The target was the ferric uptake regulator from Actinomycetes, possibly a single domain of it: MASQWGAAQLREWLLAALDDTDGTLTTAELRDYVQRRANRAGKDTVIESVYRNLTMLERRGDVARRPGPGRDAHWAAATPRSARDRTA

The starting binder was a nanobody, numbered sequentially along its chain: QVQLVESGGGVVQPGRSLRLSCAASGFTGDIKRVGWYRQAPGKQRELVASIILIILRINYADSVKGRFTISRDNSKNTMYLQMNSLKPEDTAVYYCATLVREGGEKYEYWGQGTQVTVSS

Predicted complex (target, then binder):
Amino acid sequence: MASQWGAAQLREWLLAALDDTDGTLTTAELRDYVQRRANRAGKDTVIESVYRNLTMLERRGDVARRPGPGRDAHWAAATPRSARDRTA
Amino acid sequence: QVQLVESGGGVVQPGRSLRLSCAASGFTGDIKRVGWYRQAPGKQRELVASIILIILRINYADSVKGRFTISRDNSKNTMYLQMNSLKPEDTAVYYCATLVREGGEKYEYWGQGTQVTVSS
């Protein structure tokens, strides 16, 4: 059974990308990431709804808009997990 | 046991080049970002160059753009910093660092540092 692309899955991937980046990503960068991840999962669907799902996450308080250069919105996790420092 | 081993530092004249290496081993999680940082005497540690692996974005400090190049050999878990056209203001201890997700937590691992001195 081919995987079905759903809004909940998209939002999960968007949050993971922002948490793993430990910084900001633009809407375009997030779109490219989730598109590549969908392609690896065997979906040939162009992902068109990234901005809408980011605004939904923003209303939920899970992501925040940040200032940044250019016209594209910049996003970060609203409650970023701090990395713990270690000397190897 | 996680290990980050820097090499390639030294004393060089202005205008010369150095190549730093950082060999990484012992990681049990997913590496999310790799980078080089530096700290000059009396200054705060600053980002020099990084690669955000999830989107392959490379960032450089403005002061090194066009002169330094970060790269990574995925097959050897080794990253490099090629430093060309070195200036006295590049003098610092250079650290490699990796951001790793292990389980539900993120850790940033730091090497011990390698000294780069640029002087006449």

All structures and changes in binding described here were computed, not measured.

## Step 1: R101K and E108F

Together, R101K and E108F were predicted to be highly favorable for binding, and this design became the incumbent. In the binder's CDR3, Lys101 kept arginine's salt bridges to target Asp19 and Asp20 and added packing against Asp20. Phe108 preserved the backbone hydrogen bonds to target Arg84 and Arg86, packed against Ala83, and removed a negative charge from beside Asp85. Better fit and less repulsion may both have helped.

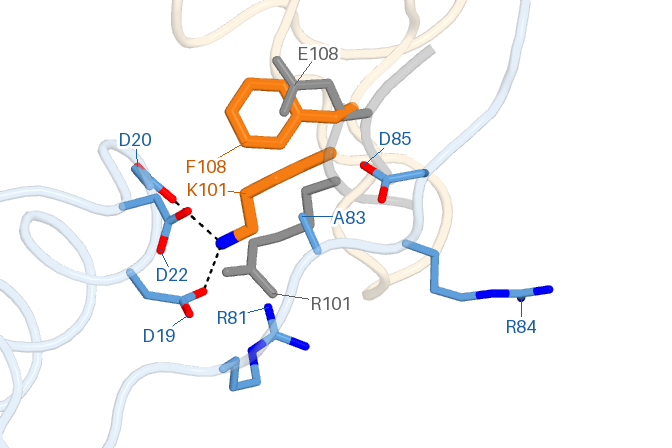
E108F and R101K are shown with old side chains in gray, new ones in orange, and target residues, including Asp19, Asp20, Ala83 and Asp85, in blue. These views use one predicted model apiece and draw its polar contacts as dashes; some don't hold up in repeat predictions, and the text doesn't count them.

## Step 2: R33E and K106M

When introduced into the incumbent, R33E and K106M severely impaired predicted binding and were dropped. Arg33 in CDR1 had hydrogen-bonded to the backbone of target Thr21, while Lys106 in CDR3 had formed salt bridges with target Asp19 and Asp22. The variant could not be placed reliably. Removing two positive charges and adding a negative one probably suited this acidic surface poorly.

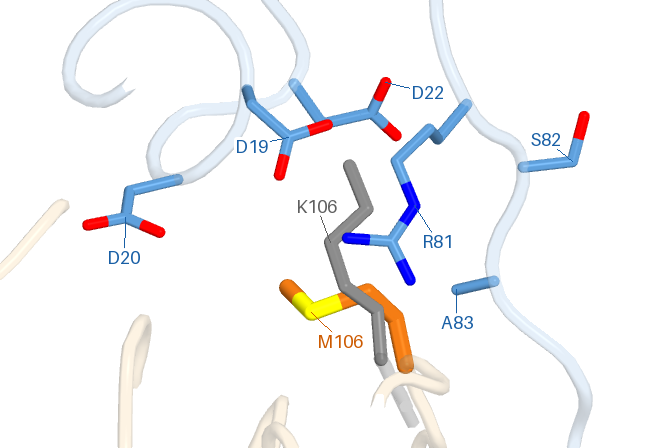
K106M is shown near target Asp19, Asp22, Arg81 and Ala83.

## Step 3: K32R

With K32R present, the binder's hold was expected to loosen sharply, so the incumbent stood. Lys32 in CDR1 had packed against target Asp20 and formed a salt bridge with it. No dependable complex emerged with arginine. Since the charge was conserved, the broader guanidinium group may have been hard to accommodate.

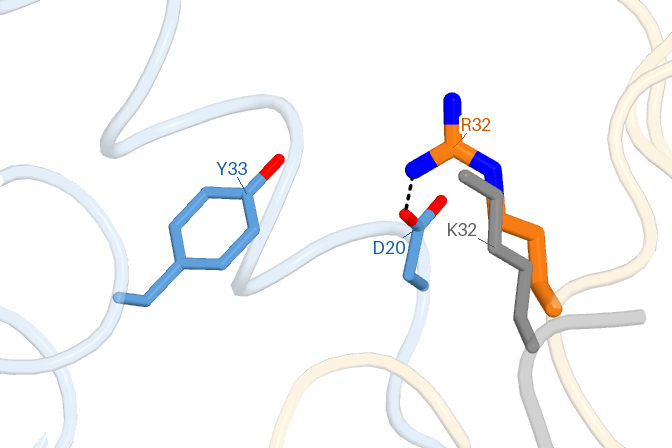
K32R is shown beside target Asp20 and Tyr33.

## Step 4: I55V and F108T

The computed outcome of I55V and F108T for target engagement was essentially no change, and neither was kept. Ile55 in CDR2 had lain against target Glu29, Asp32 and Tyr33, whereas the smaller valine touched Leu25 and Glu29. Binder Thr108 gave up packing against target Ala83 but retained the backbone hydrogen bonds, suggesting that the aromatic ring was dispensable.

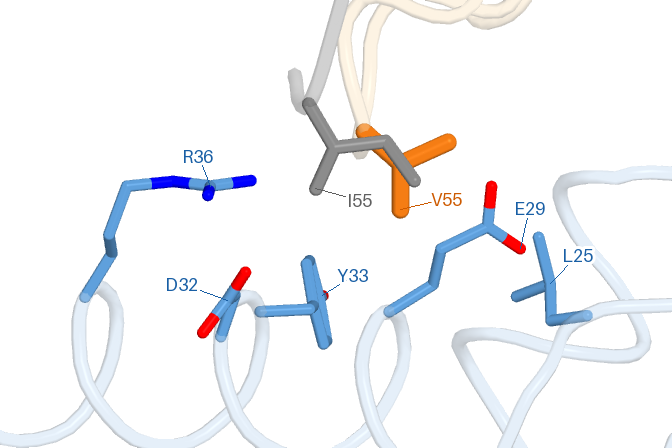
I55V is shown among target Leu25, Glu29, Asp32 and Tyr33.

## Step 5: Y107N and F108N

Y107N with F108N was predicted to be about neutral for binding, leaving the incumbent in place. Binder Tyr107 had rested against target Arg84 and Arg86; asparagine kept the Arg86 contact and added a hydrogen bond to it. Binder Asn108 hydrogen-bonded to target Asp85 and maintained the backbone pairing. New polar contacts may have offset the lost aromatic packing.

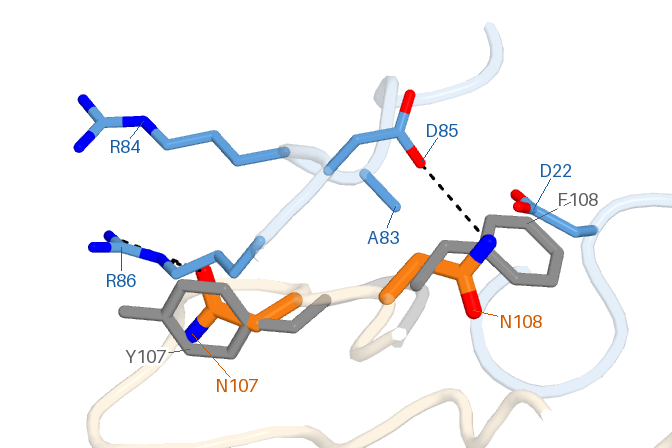
Y107N and F108N are shown along target Ala83, Arg84, Asp85 and Arg86.

## Step 6: L99K

Introducing L99K impaired modelled binding, and leucine was retained. Leu99 in CDR3 had only grazed target Asp20, Thr21, Asp22 and Ala83. Lysine formed a salt bridge with Asp22, but binder Ile55 lost its packing against target Asp32 and Tyr33. A charged group must shed water to enter an interface, and the new ion pair may not have repaid that cost and the lost packing.

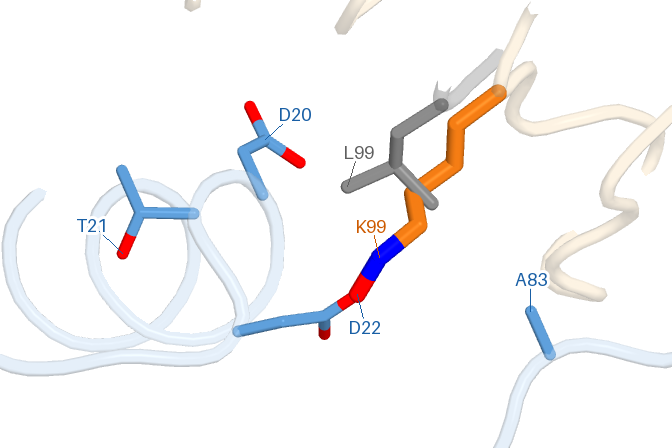
L99K is shown near target Asp20, Thr21, Asp22 and Ala83.

## Step 7: K32H and K106Y

Once K32H and K106Y were present, the predicted hold on the target loosened greatly, and the pair was discarded. The binder's two lysines had between them formed salt bridges with target Asp19, Asp20 and Asp22. The variant had no trustworthy binding geometry, but neutral tyrosine and largely uncharged histidine were unlikely to replace those attractions.

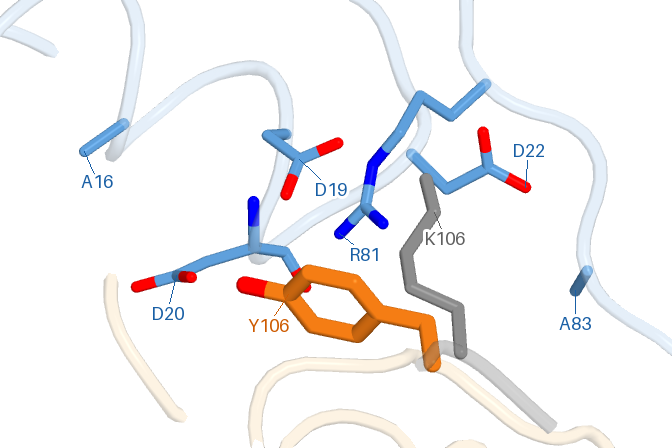
K106Y, overlaid on the earlier design's pose, is shown near target Asp19, Asp22 and Arg81.

## Step 8: K101R and F108Y

The outcome of K101R and F108Y was a large predicted loss of engagement, so the incumbent remained. Binder Arg101 still paired with target Asp19 and Asp20 but no longer packed against Asp20. Binder Tyr108 made the same contacts as phenylalanine. The earlier tolerance at position 108 cast suspicion on arginine, although this step could not separate the two substitutions.

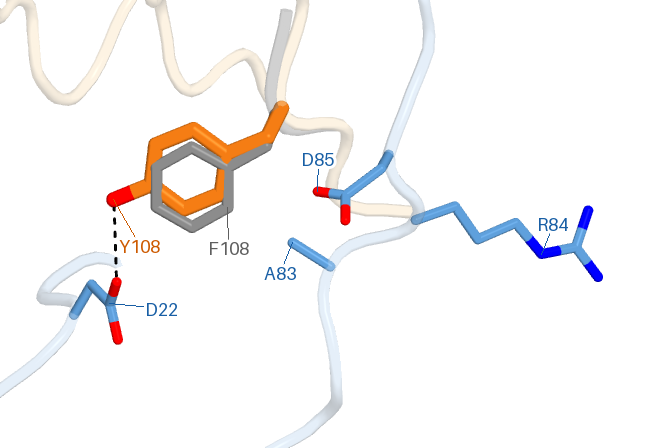
F108Y is shown beside target Asp22, Ala83, Arg84 and Asp85.

## Step 9: I52V and Y107R

I52V with Y107R was computed to be strongly unfavorable for binding and was set aside. Ile52 in CDR2 had touched target Thr21, and binder Tyr107 had lain against target Arg84 and Arg86. The new contacts could not be established. Valine may have been too short to pack well, and an arginine beside two target arginines may have been repelled.

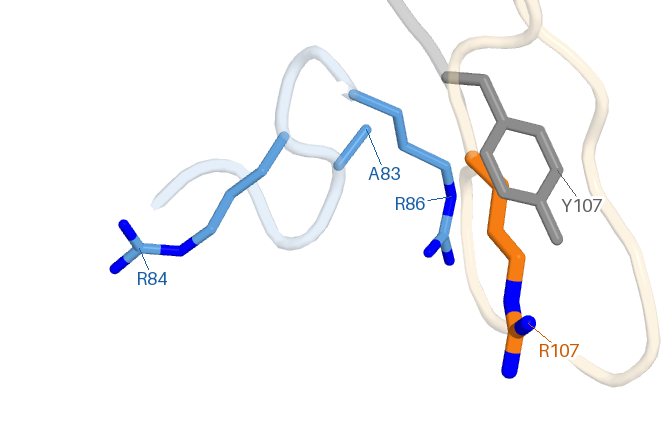
Y107R is shown with target Ala83, Arg84 and Arg86.

## Step 10: K101W and Y109Q

When placed in this binder, K101W and Y109Q greatly weakened predicted binding, and neither was carried forward. Tryptophan could not reproduce the salt bridges from binder Lys101 to target Asp19 and Asp20. Tyr109 in CDR3 had hydrogen-bonded to target Arg86 and packed against Arg86 and Ala88. No reliable complex was obtained, and either substitution could have been responsible.

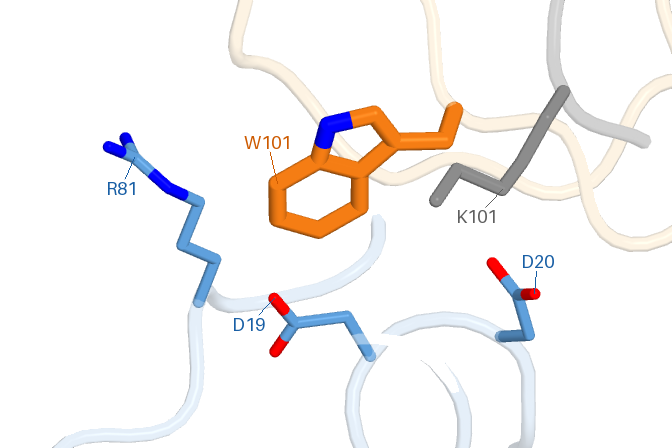
K101W is shown near target Asp19, Asp20 and Arg81.

## Step 11: K32N and L99I

With K32N and L99I in place, the binder's grip was expected to slacken markedly, and the incumbent stood. Asparagine removed the charge that had paired with target Asp20, while isoleucine altered the branching of a side chain in only light contact with the target. The variant's placement was uncertain. Every replacement of binder Lys32 had now accompanied a large predicted loss, suggesting a preference for lysine.

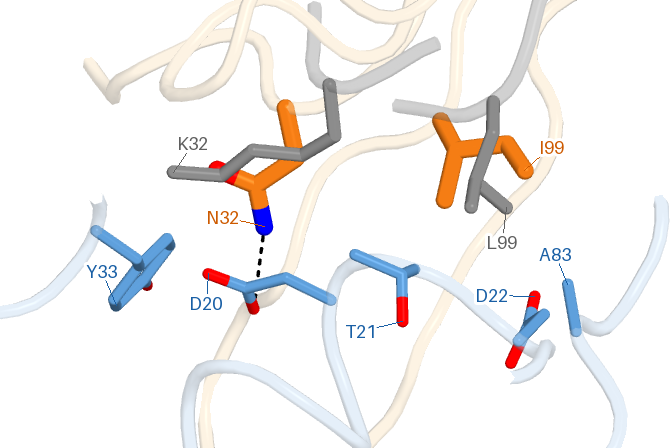
K32N and L99I are shown around target Asp20, Thr21, Asp22 and Tyr33.

## Step 12: I52L and F108T

The predicted outcome of I52L and F108T was improved engagement, and this design became the incumbent. Binder Leu52 kept the contact with target Thr21 and also reached Asp20, while Thr108 maintained the backbone pairing. Nearby, binder Ile54 traded packing against target Arg36 for Ala17 and Asp20. Because F108T had been part of a neutral pair in step 4, leucine seemed the likelier contributor, though it was never tested alone.

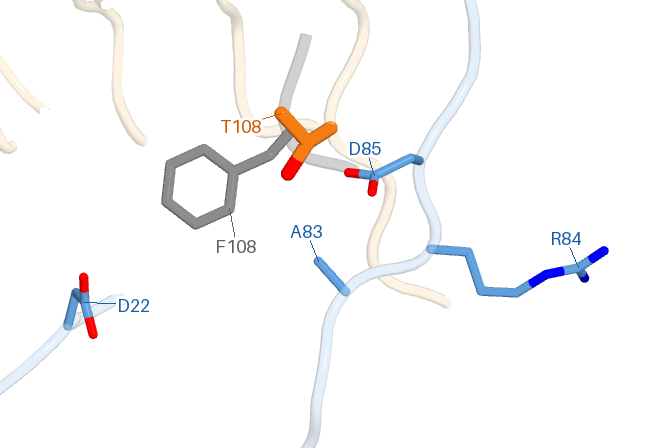
F108T is shown beside target Ala83, Arg84 and Asp85.

## Step 13: K101R

K101R alone was predicted to be very unfavorable for binding, so lysine stayed. Arginine retained the salt bridges to target Asp19 and Asp20 but lost lysine's packing against Asp19 and its hydrogen bond to the Ala16 backbone. Binder Leu52 also lost contact with target Asp20. This isolated the substitution suspected in step 8 and suggested that the site selected for shape as well as charge.

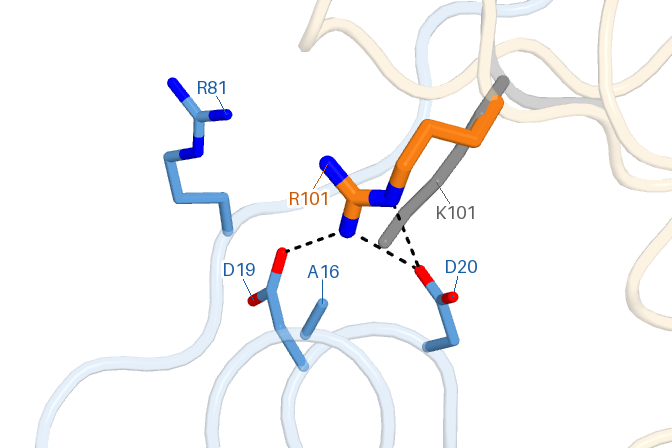
K101R is shown among target Ala16, Asp19, Asp20 and Arg81.

## Step 14: L52K and R57L

Introduced together, L52K and R57L badly impaired computed binding and were rejected. Binder Leu52 had packed against target Asp20 and Thr21. Arg57, also in CDR2, had formed a salt bridge with target Glu29 and a hydrogen bond to the Thr24 backbone. No convincing pose was found; a charge at a packing position and the loss of arginine's polar contacts were both plausible causes.

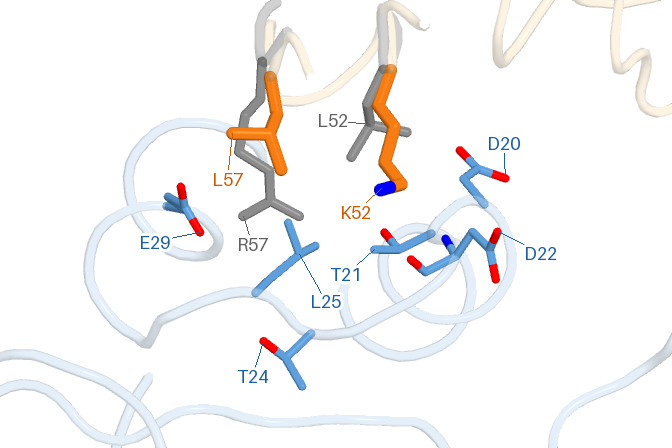
L52K and R57L, overlaid on the earlier design's pose, are shown near target Asp20, Thr21, Thr24 and Glu29.

## Step 15: K106W and Y107D

With K106W and Y107D present, the modelled hold became far looser, and the incumbent was kept. Binder Trp106 packed broadly across target Asp20, Thr21, Asp22, Arg81 and Ala83, but lacked lysine's salt bridge to Asp19 and its hydrogen bonds to the Asp19 and Arg81 backbones. Binder Asp107 gained salt bridges with target Arg84 and Arg86. These additions apparently could not make up for the lysine's polar network.

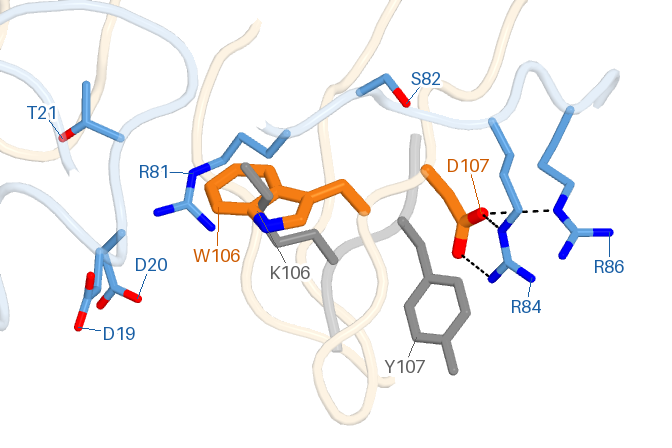
K106W and Y107D are shown with target Asp19, Asp20, Arg81, Arg84 and Arg86.

## Step 16: L56D

The outcome of L56D was an improvement in predicted engagement, and it was carried forward. Leu56 in CDR2 had made no consistent contact with the target, whereas aspartate formed a salt bridge with Arg36 on a target helix. Neighboring contacts shifted too, with binder Ile55 gaining target Tyr33 and losing Leu25. The benefit probably came from giving an idle position a complementary charge.

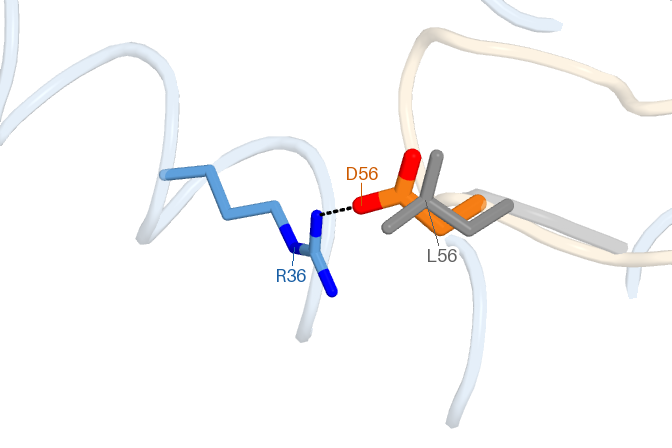
L56D is shown beside target Arg36.

## What the target wants from a binder

The best design carried I52L, L56D, R101K and E108T, and was predicted to bind far better than the starting nanobody: QVQLVESGGGVVQPGRSLRLSCAASGFTGDIKRVGWYRQAPGKQRELVASILLIIDRINYADSVKGRFTISRDNSKNTMYLQMNSLKPEDTAVYYCATLVKEGGEKYTYWGQGTQVTVSS

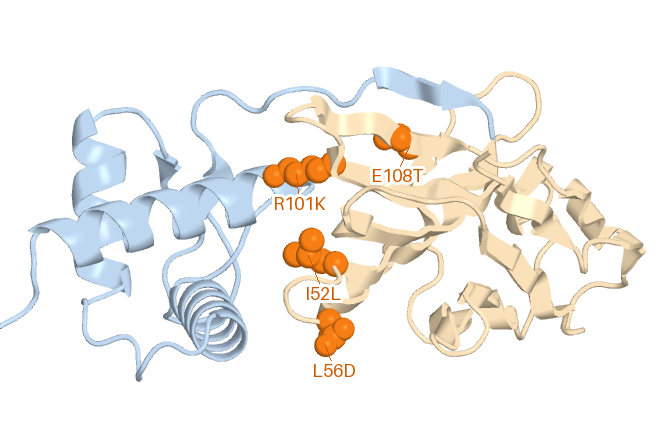
The final complex is shown with the target in pale blue, the binder in pale orange and the substituted side chains as orange spheres.

The predictions favored lysines at binder positions 32, 101 and 106, facing the acidic patch around target Asp19 and Asp20. Arginine was a poor substitute at 32 and 101, while the evidence at 106 came only from paired substitutions. In CDR2, they favored hydrophobic packing by Leu52, Ile54 and Ile55, alongside Asp56 opposite target Arg36 and Arg57 opposite target Glu29.

Binder positions 106, 108 and 110 paired through their backbones with the target's end segment, from Arg84 to Ala88, supported by packing from Tyr107, Tyr109 and framework Trp110. Position 108 accepted uncharged phenylalanine, threonine or asparagine in the combinations tried.

The predictions argued against replacing the three lysines or adding one at 99. Less certainly, they discouraged an acid at 33, lysine at 52, and placing like charges opposite the target's own at 107 and 108. A new salt bridge appeared to help only when the surrounding packing and polar contacts were largely preserved.